# Single-residue changes in a helical minibinder against a holo-ACP synthase

## The target and the starting design

The target was the holo-ACP synthase of an Elusimicrobia bacterium (UBA7019), an enzyme of the family that attaches the phosphopantetheine arm to acyl carrier protein. The structures and binding effects described here, however plausible, were computed and not measured.

Target sequence: MNIGIDIEEIKRFQKLLKDKNFIELVFSRDEIEYCSSKKKNAVQHFAVRFAGKEAVWKAINKSKKLVITDISFKNSVLGKPEVYIKGKKASYIDISFSHNKTTVVAVAVSSK

Starting binder sequence: SEERKRKAWLIVRLIVKLPPPEEGGEEEVEEIREAAEEIGLDEAVEEFLKAYKSPDPEALDKALRKLMKLLKEVMEED

Computed backbone of the complex, before any changes:
């Protein structure tokens, strides 16, 4: 069992998200559409997914073969985030997101 | 190359995590420099690090935009 955790300040992303190259470097097209749809809450949704990618990477990257866009998230119909690796659902990884007004945190636990 | 992409990713994550320069970050700065040398981005990274340490918001914005463009090009290599 492997665990990864990451914490990020939301305000650091306010500037970074003005850079189209940063957005496209880090986030999948689907993630960009989803997070942008949150309007004034978009920055928080981007930030927590960056934290999520970091947490997953820390939990599973023993081979160091992944790149950042290999890791993405989609919400289930019940609103739970689910992890995708290279487009395939990674059911062996559980992810949890949390935030307050200034900070996001992500925890990933892998059974493999 | 996958190794170049991993180094580009490392630089991005370290930049996101850099504290204000008066609060430390020397280890992260050195890791950024080392990764930049390995993928040929040392000039752009040094420009960014200078602007980051000497708080010049306009220089920092310009250097960050240039660096992110170059990092994205590395991530898009076949």
């Amino acid at each position: 069992m492997n665990i990864g955790i990451d914490i990020e300040e939301i305000k650091r992303f306010q500037k970074l998200l003005k850079d189209k190259n940063f957005i496209e470097l880090v986030f999948s097209r689907d993630e960009i559409e989803y997070c942008s749809s949150k309007k004034k809450n978009a920055v928080q949704h981007f930030a927590v997914r960056f934290a999520g990618k970091e947490a997953v990477w820390k939990a599973i990257n023993k081979s160091k073969k992944l790149v950042i866009t290999d890791i993405s998230f989609k919400n289930s119909v019940l609103g739970k985030p689910e992890v995708y690796i290279k487009g395939k659902k990674a059911s062996y990884i559980d992810i949890s997101f949390s935030h307050n007004k200034t900070t996001v945190v992500a925890v990933a636990v892998s059974s493999k | 190359s996958e190794e170049r992409k991993r180094k580009a990713w490392l630089i991005v994550r370290l930049i996101v995590k850099l504290p204000p320069p008066e609060e430390g970050g020397e280890e992260e700065v050195e890791e950024i420099r080392e990764a930049a040398e390995e993928i040929g981005l040392d000039e752009a990274v040094e420009e960014f690090l200078k602007a980051y340490k000497s708080p010049d918001p306009e220089a920092l914005d310009k250097a960050l935009r240039k660096l992110m463009k170059l990092l994205k090009e590395v991530m898009e290599e076949d």

The starting design was a 78-residue helical minibinder that met the target mainly through helix 1 and helix 4. On helix 1, Val16 sat among the target's Phe13, Leu16, Phe22 and Phe50, with Val12 beside it against Phe22 and Leu25. Trp9 lay on the target's Phe50, Glu54 and Ile68. Charged residues framed this greasy strip: Arg13 paired with the target's Glu54, and Lys17 with its Asp6 and Glu8. Near the helix start, Lys5 met the target's Val67, while the Arg6 side chain hydrogen-bonded to the backbone of Lys64 and Lys65. Just past the helix, the backbone of Leu18 hydrogen-bonded to the target's Arg12. On helix 4, Met68 covered the target's Asp19 and Phe22, Lys72 paired with Glu24, and Met75 rested on Leu25 and Val67.

Each mutant below carried one change relative to the current lead, the best design at that point.

## Leu14Ala

The first change shortened Leu14, a helix 1 residue with no steady contact to the target. Leu14Ala was predicted to make a tighter binder than the starting design, and it became the current lead. Ala14 did not touch the target either. Elsewhere, the binder's Leu71 and Lys72 now lay against the target's Leu25, while Lys5 lost Val67. These small shifts do not clearly explain the gain.

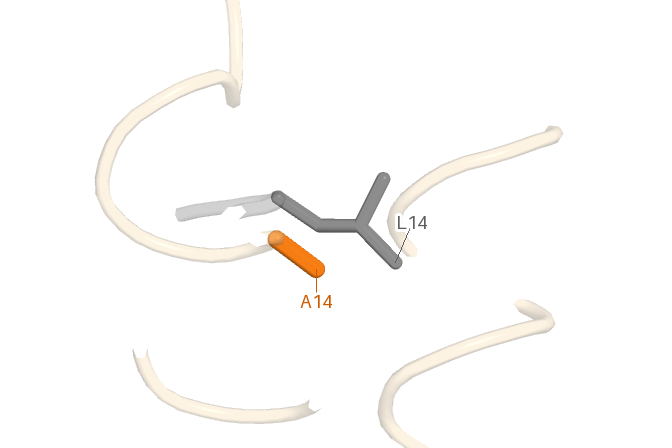
Close-up of Leu14Ala, with the old side chain in gray and the new one in orange; no target residue (blue) is near enough to be drawn. These views use one predicted model apiece and draw its polar contacts as dashes; the description keeps to bonds found in a majority of the models.

## Leu10Phe

Leu10, also on helix 1, rested against the target's Trp57 before it was exchanged for phenylalanine. The computed effect of Leu10Phe on target engagement was a reduction relative to the current lead, which was kept. Phe10 made no steady contact with the target, so the Trp57 contact was gone. The larger ring was probably not accommodated where leucine had been.

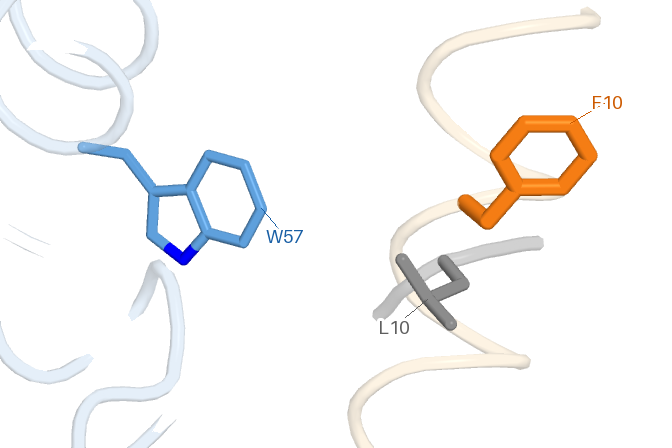
Close-up of Leu10Phe beside the target's Trp57.

## Arg13Ile

Arg13 formed a salt bridge with the target's Glu54 and lay along its side chain. Isoleucine removed the charge. In this model, Arg13Ile appeared to leave the binder worse at binding the target, and the lead stayed as it was. Ile13 still leaned on Glu54 but could not pair with it, and the loss of that charge pairing is the likeliest reason for the decline.

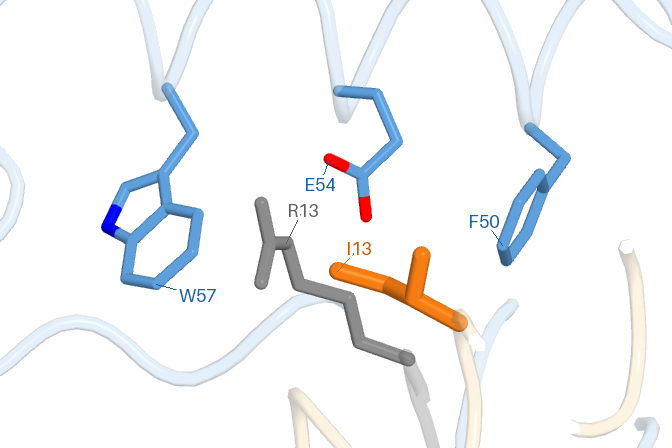
Close-up of Arg13Ile with the target's Phe50, Glu54 and Trp57.

## Lys17Leu

At the end of helix 1, Lys17 bridged to two target acids, Asp6 and Glu8, and also touched Glu54. Leucine took its place. The predicted affinity of the Lys17Leu mutant decreased relative to the current lead, and the change was dropped. Leu17 only grazed the target's Glu8 and Arg12. A neutral, greasy side chain offers little to a cluster of acids, which probably accounts for the loss.

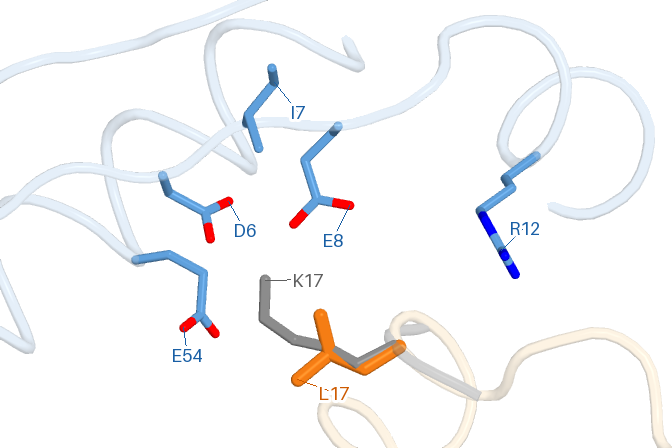
Close-up of Lys17Leu with the target's Asp6, Ile7, Glu8, Arg12 and Glu54.

## Val29Glu

Val29 lies on helix 2 and had no steady contact with the target; here it was replaced by glutamate. For Val29Glu, the predicted affinity was similar to that of the current lead, which was retained. Glu29 made no steady contact either, in keeping with a position outside the interface.

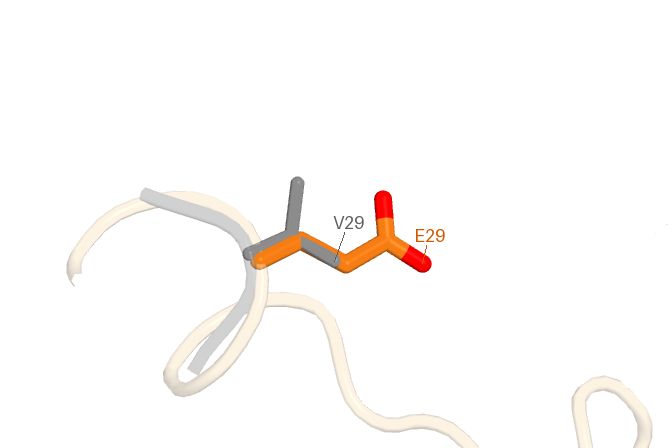
Close-up of Val29Glu, where no target residue is near enough to be drawn.

## Val16Ile

Val16 occupied the hydrophobic centre of the site, against the target's Phe13, Leu16, Phe22 and Phe50, and its backbone hydrogen-bonded to Arg12. Isoleucine added a single methylene group. Val16Ile was predicted to make a looser binder than the current lead, so valine was kept. Ile16 held the three phenylalanines, but its contact with the target's Leu16 and the backbone hydrogen bond were no longer seen. The site may be too snug for the extra bulk.

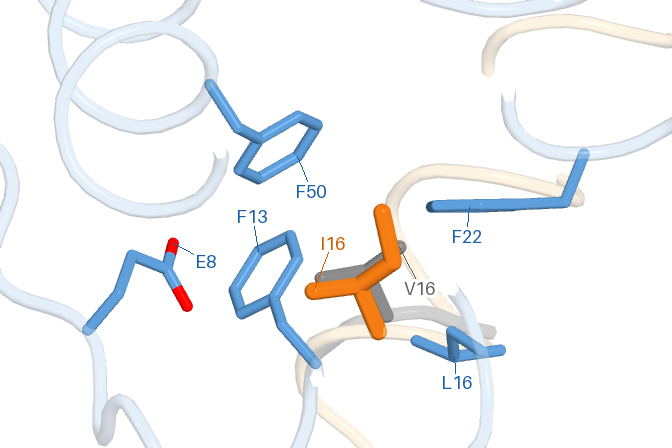
Close-up of Val16Ile with the target's Glu8, Phe13, Leu16, Phe22 and Phe50.

## Trp9Arg

Trp9, near the middle of helix 1, covered the target's Phe50, Glu54 and Ile68. Arginine substituted a long charged chain for the aromatic one. The modelled effect of Trp9Arg on target engagement was comparable to the current lead, and the change was not carried forward. The Arg9 side chain hydrogen-bonded to the backbone of the target's Leu66 and lay on Val67 and Ile68. This new polar contact may have offset the lost aromatic surface.

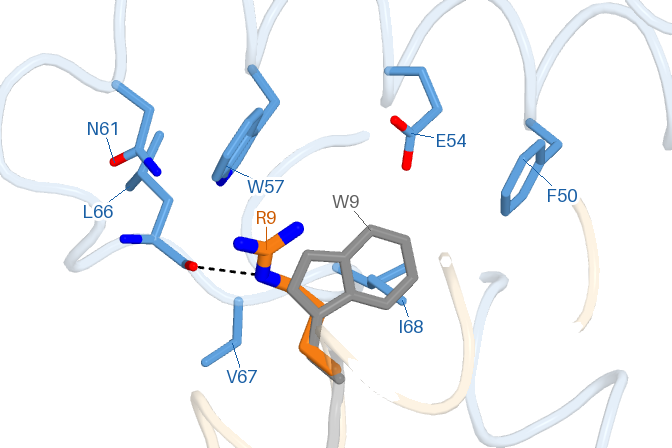
Close-up of Trp9Arg with the target's Phe50, Glu54, Trp57, Asn61, Leu66, Val67 and Ile68.

## Val16Ala

Position 16 was next made smaller. Val16 still touched the target's Phe13, Leu16, Phe22 and Phe50 and made its backbone hydrogen bond to Arg12. In this model, Val16Ala appeared to leave the binder worse at binding the target, and the lead was unchanged. Ala16 kept the hydrogen bond but, of the four hydrophobic partners, only Phe50. Alanine is probably too short to fill the space.

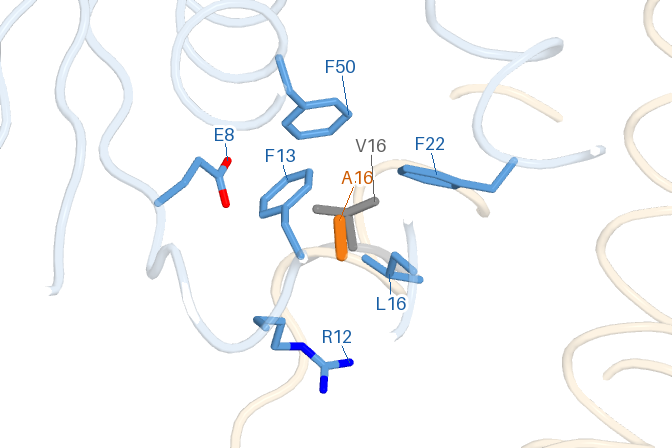
Close-up of Val16Ala with the target's Glu8, Arg12, Phe13, Leu16, Phe22 and Phe50.

## Pro19Lys

Pro19, in the loop after helix 1, made only marginal contact with the target's Arg12. Lysine replaced it. The affinity computed for Pro19Lys matched that of the current lead, which stayed in place. Lys19 was equally marginal, and a positive side chain has little to gain beside an arginine.

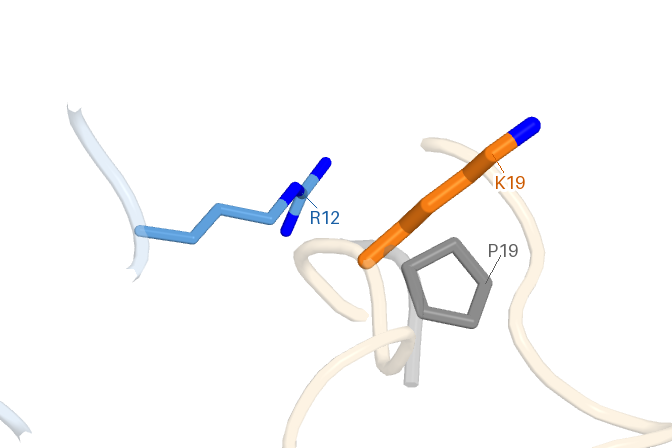
Close-up of Pro19Lys near the target's Arg12.

## Arg6Ile

The Arg6 side chain hydrogen-bonded to the backbone of the target's Lys64 and lay against Lys65. Isoleucine gave up both the hydrogen bond and the charge. Predicted affinity for Arg6Ile was similar to the current lead, which was kept. Ile6 still covered Lys65, and the binder's Lys5 and Trp9 gained contacts with the target's Val67 and Trp57, while Leu71 lost Leu25. Losing a positive charge beside two lysines may have compensated for the missing hydrogen bond.

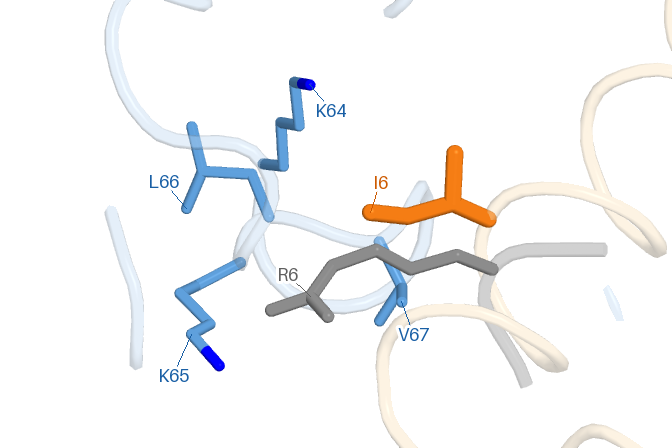
Close-up of Arg6Ile with the target's Lys64, Lys65, Leu66 and Val67.

## Val16Glu

Position 16 was changed once more, this time to an acid, in the same setting of the target's Phe13, Leu16, Phe22 and Phe50. Val16Glu was predicted to make a far looser binder than the current lead, and it was discarded. Glu16 retained the backbone hydrogen bond and touched Phe13, Leu16 and Phe50, but its charge now lay close to the target's Glu8. Placing a negative charge among greasy side chains and near another acid is the likely cause.

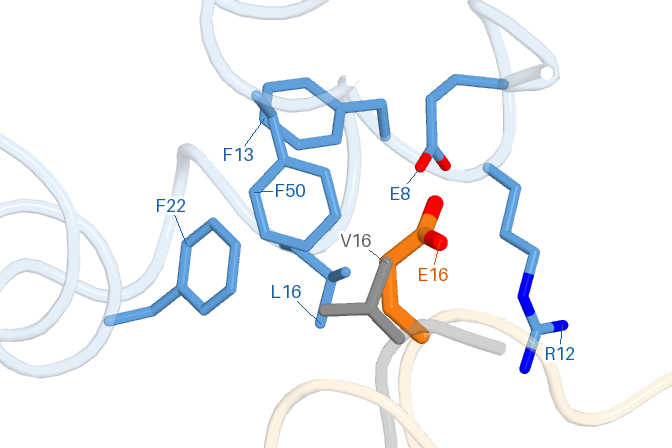
Close-up of Val16Glu with the target's Glu8, Arg12, Phe13, Leu16, Phe22 and Phe50.

## Lys69Tyr

On helix 4, Lys69 only brushed the target's Asn21. Tyrosine brought an aromatic ring to this edge. The expected effect of Lys69Tyr on target engagement was comparable to the current lead, and lysine remained. Tyr69 also did no more than brush Asn21, so the ring found no new surface to cover.

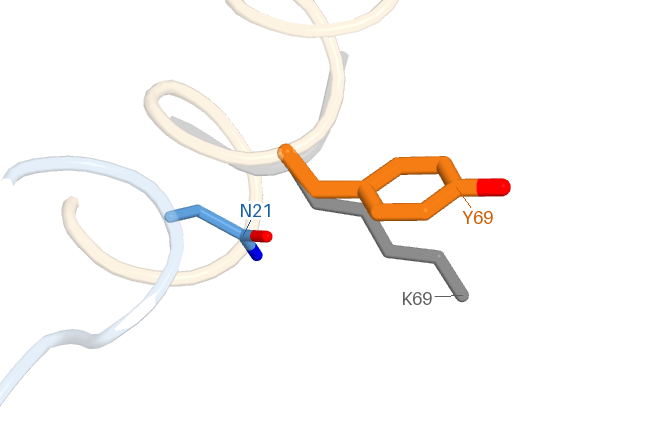
Close-up of Lys69Tyr near the target's Asn21.

## Pro20Lys

Pro20, next in the loop, was at the limit of contact with the target's Arg12 before lysine was introduced. In this model, Pro20Lys appeared to leave the binder no better or worse at binding the target, and the lead was retained. Lys20 made no steady contact. Elsewhere, Lys5 regained the target's Val67, while Arg6 lost Lys65 and Leu71 lost Leu25, with no net effect predicted.

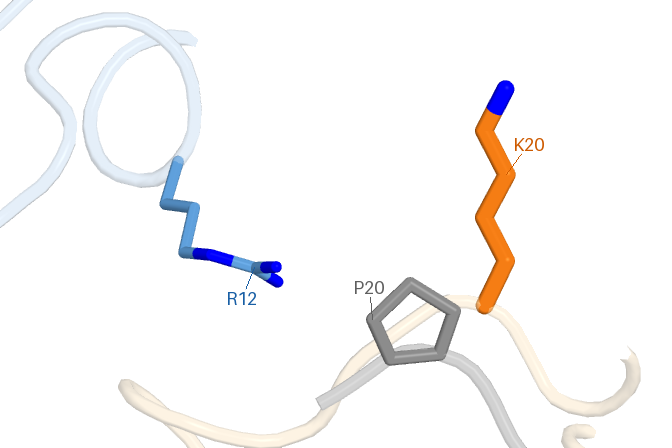
Close-up of Pro20Lys near the target's Arg12.

## Met68Phe

Met68, on helix 4, covered the target's Asp19 and Phe22. Phenylalanine exchanged its flexible chain for a flat ring. The predicted affinity of Met68Phe increased relative to the current lead, and the mutant became the new lead. Phe68 kept both earlier contacts and added the target's Leu16 and Leu25. The broader aromatic surface probably suits this hydrophobic patch better.

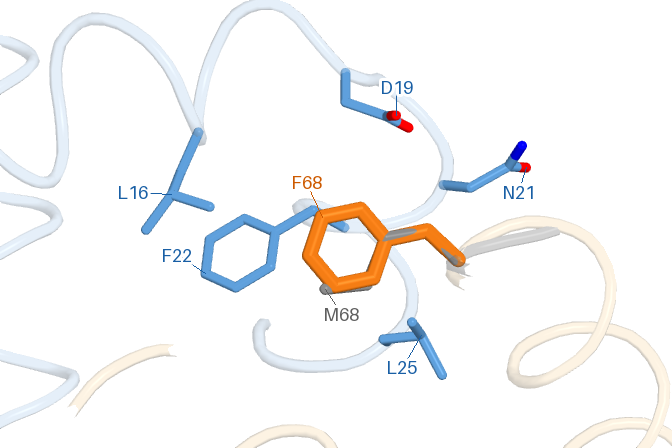
Close-up of Met68Phe with the target's Leu16, Asp19, Asn21, Phe22 and Leu25.

## Ser54Asn

Ser54, on helix 3, had no steady contact with the target and was replaced by the larger, still polar asparagine. For Ser54Asn, predicted affinity was similar to the current lead, which did not change. Asn54 stayed clear of the target too, which fits the flat result.

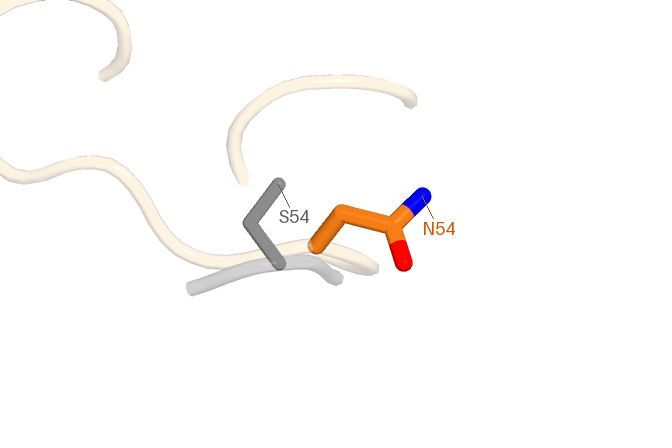
Close-up of Ser54Asn, where no target residue is near enough to be drawn.

## Val16Ala, tested again

The alanine change at position 16 was repeated, now with Phe68 in place. Val16 touched the target's Phe13, Phe22 and Phe50 and kept its backbone hydrogen bond to Arg12. Val16Ala was again predicted to make a looser binder than the current lead, and valine stayed. Ala16 reached Phe22 and Phe50 but lost Phe13 and the hydrogen bond. As before, the smaller side chain probably left the space underfilled.

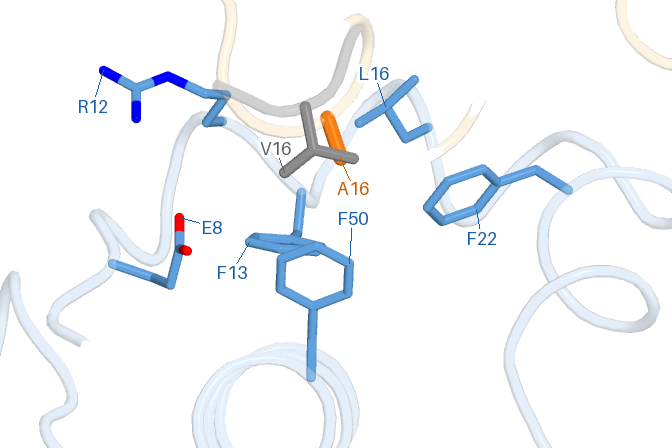
Close-up of the second Val16Ala mutant with the target's Glu8, Arg12, Phe13, Leu16, Phe22 and Phe50.

## Arg65Ala

Arg65, on helix 4, came only loosely near the target's Asp19. Alanine removed its charge and most of its length. The modelled effect of Arg65Ala on target engagement was comparable to the current lead, which was kept. Ala65 was just as loosely placed, suggesting that the arginine had never formed a useful pairing with Asp19.

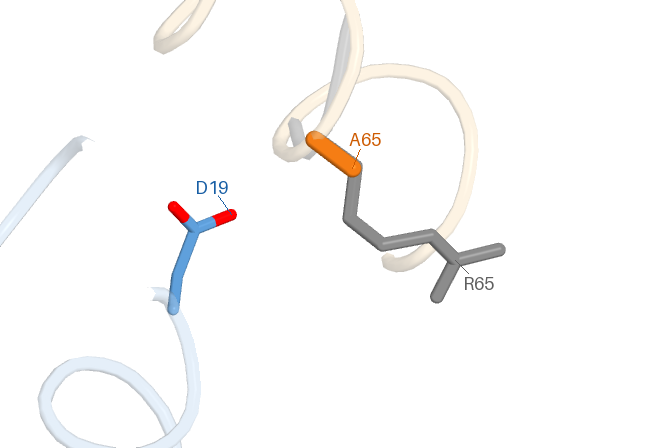
Close-up of Arg65Ala near the target's Asp19.

## Trp9Met

Position 9 was revisited with methionine. In the current lead, Trp9 lay on the target's Trp57, Val67 and Ile68. In this model, Trp9Met appeared to leave the binder better at binding the target, and the mutant became the lead. Met9 kept Val67 and Ile68, gave up Trp57, and reached Leu25 and Thr69. A slim, flexible hydrophobic chain may follow this surface more closely than the bulky indole.

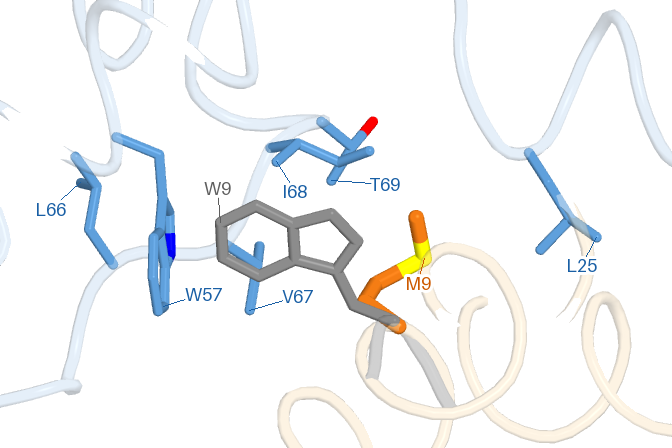
Close-up of Trp9Met with the target's Leu25, Trp57, Leu66, Val67, Ile68 and Thr69.

## The final design

The best design overall was this last mutant, which combined Leu14Ala, Met68Phe and Trp9Met. It was predicted to bind far better than the starting design.

Final binder sequence: SEERKRKAMLIVRAIVKLPPPEEGGEEEVEEIREAAEEIGLDEAVEEFLKAYKSPDPEALDKALRKLFKLLKEVMEED

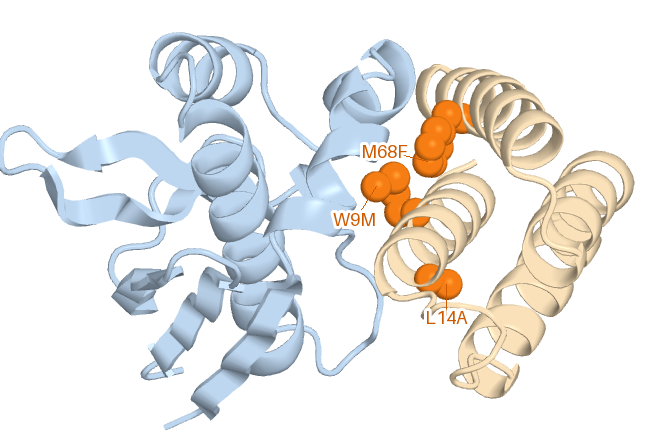
The whole final complex, with the target in pale blue, the binder in pale orange and the side chains that differ from the start as orange spheres.

## What this target wants from a binder

The predictions favor a helix whose hydrophobic centre is bordered by positive charge. Binder position 16, facing the target's Phe13, Leu16, Phe22 and Phe50, calls for valine: isoleucine and alanine were both predicted to be worse, and glutamate far worse. Position 68 favors a broad aromatic side chain over the target's Leu16, Phe22 and Leu25. Position 9 is more permissive, since tryptophan and arginine scored alike, but methionine was preferred against Leu25, Val67 and Ile68.

Positive residues should face the target's acids. Arg13 opposite Glu54 and Lys17 opposite Asp6 and Glu8 each lost predicted affinity when replaced by a greasy residue. Lys72 makes a similar pairing with Glu24, although it was never varied. Leucine at position 10 is better kept than enlarged to phenylalanine. At position 6, beside the target's Lys64 and Lys65, arginine and isoleucine were predicted to perform alike, so a positive charge is not essential there.

Alanine at position 14 was favored for reasons the contacts do not reveal. Single changes at the rim (19, 20, 65 and 69) or away from the target (29 and 54) had little predicted effect, so design effort is better spent on the central strip. There, the main things to avoid are a negative charge, an underfilled space and the loss of a salt bridge.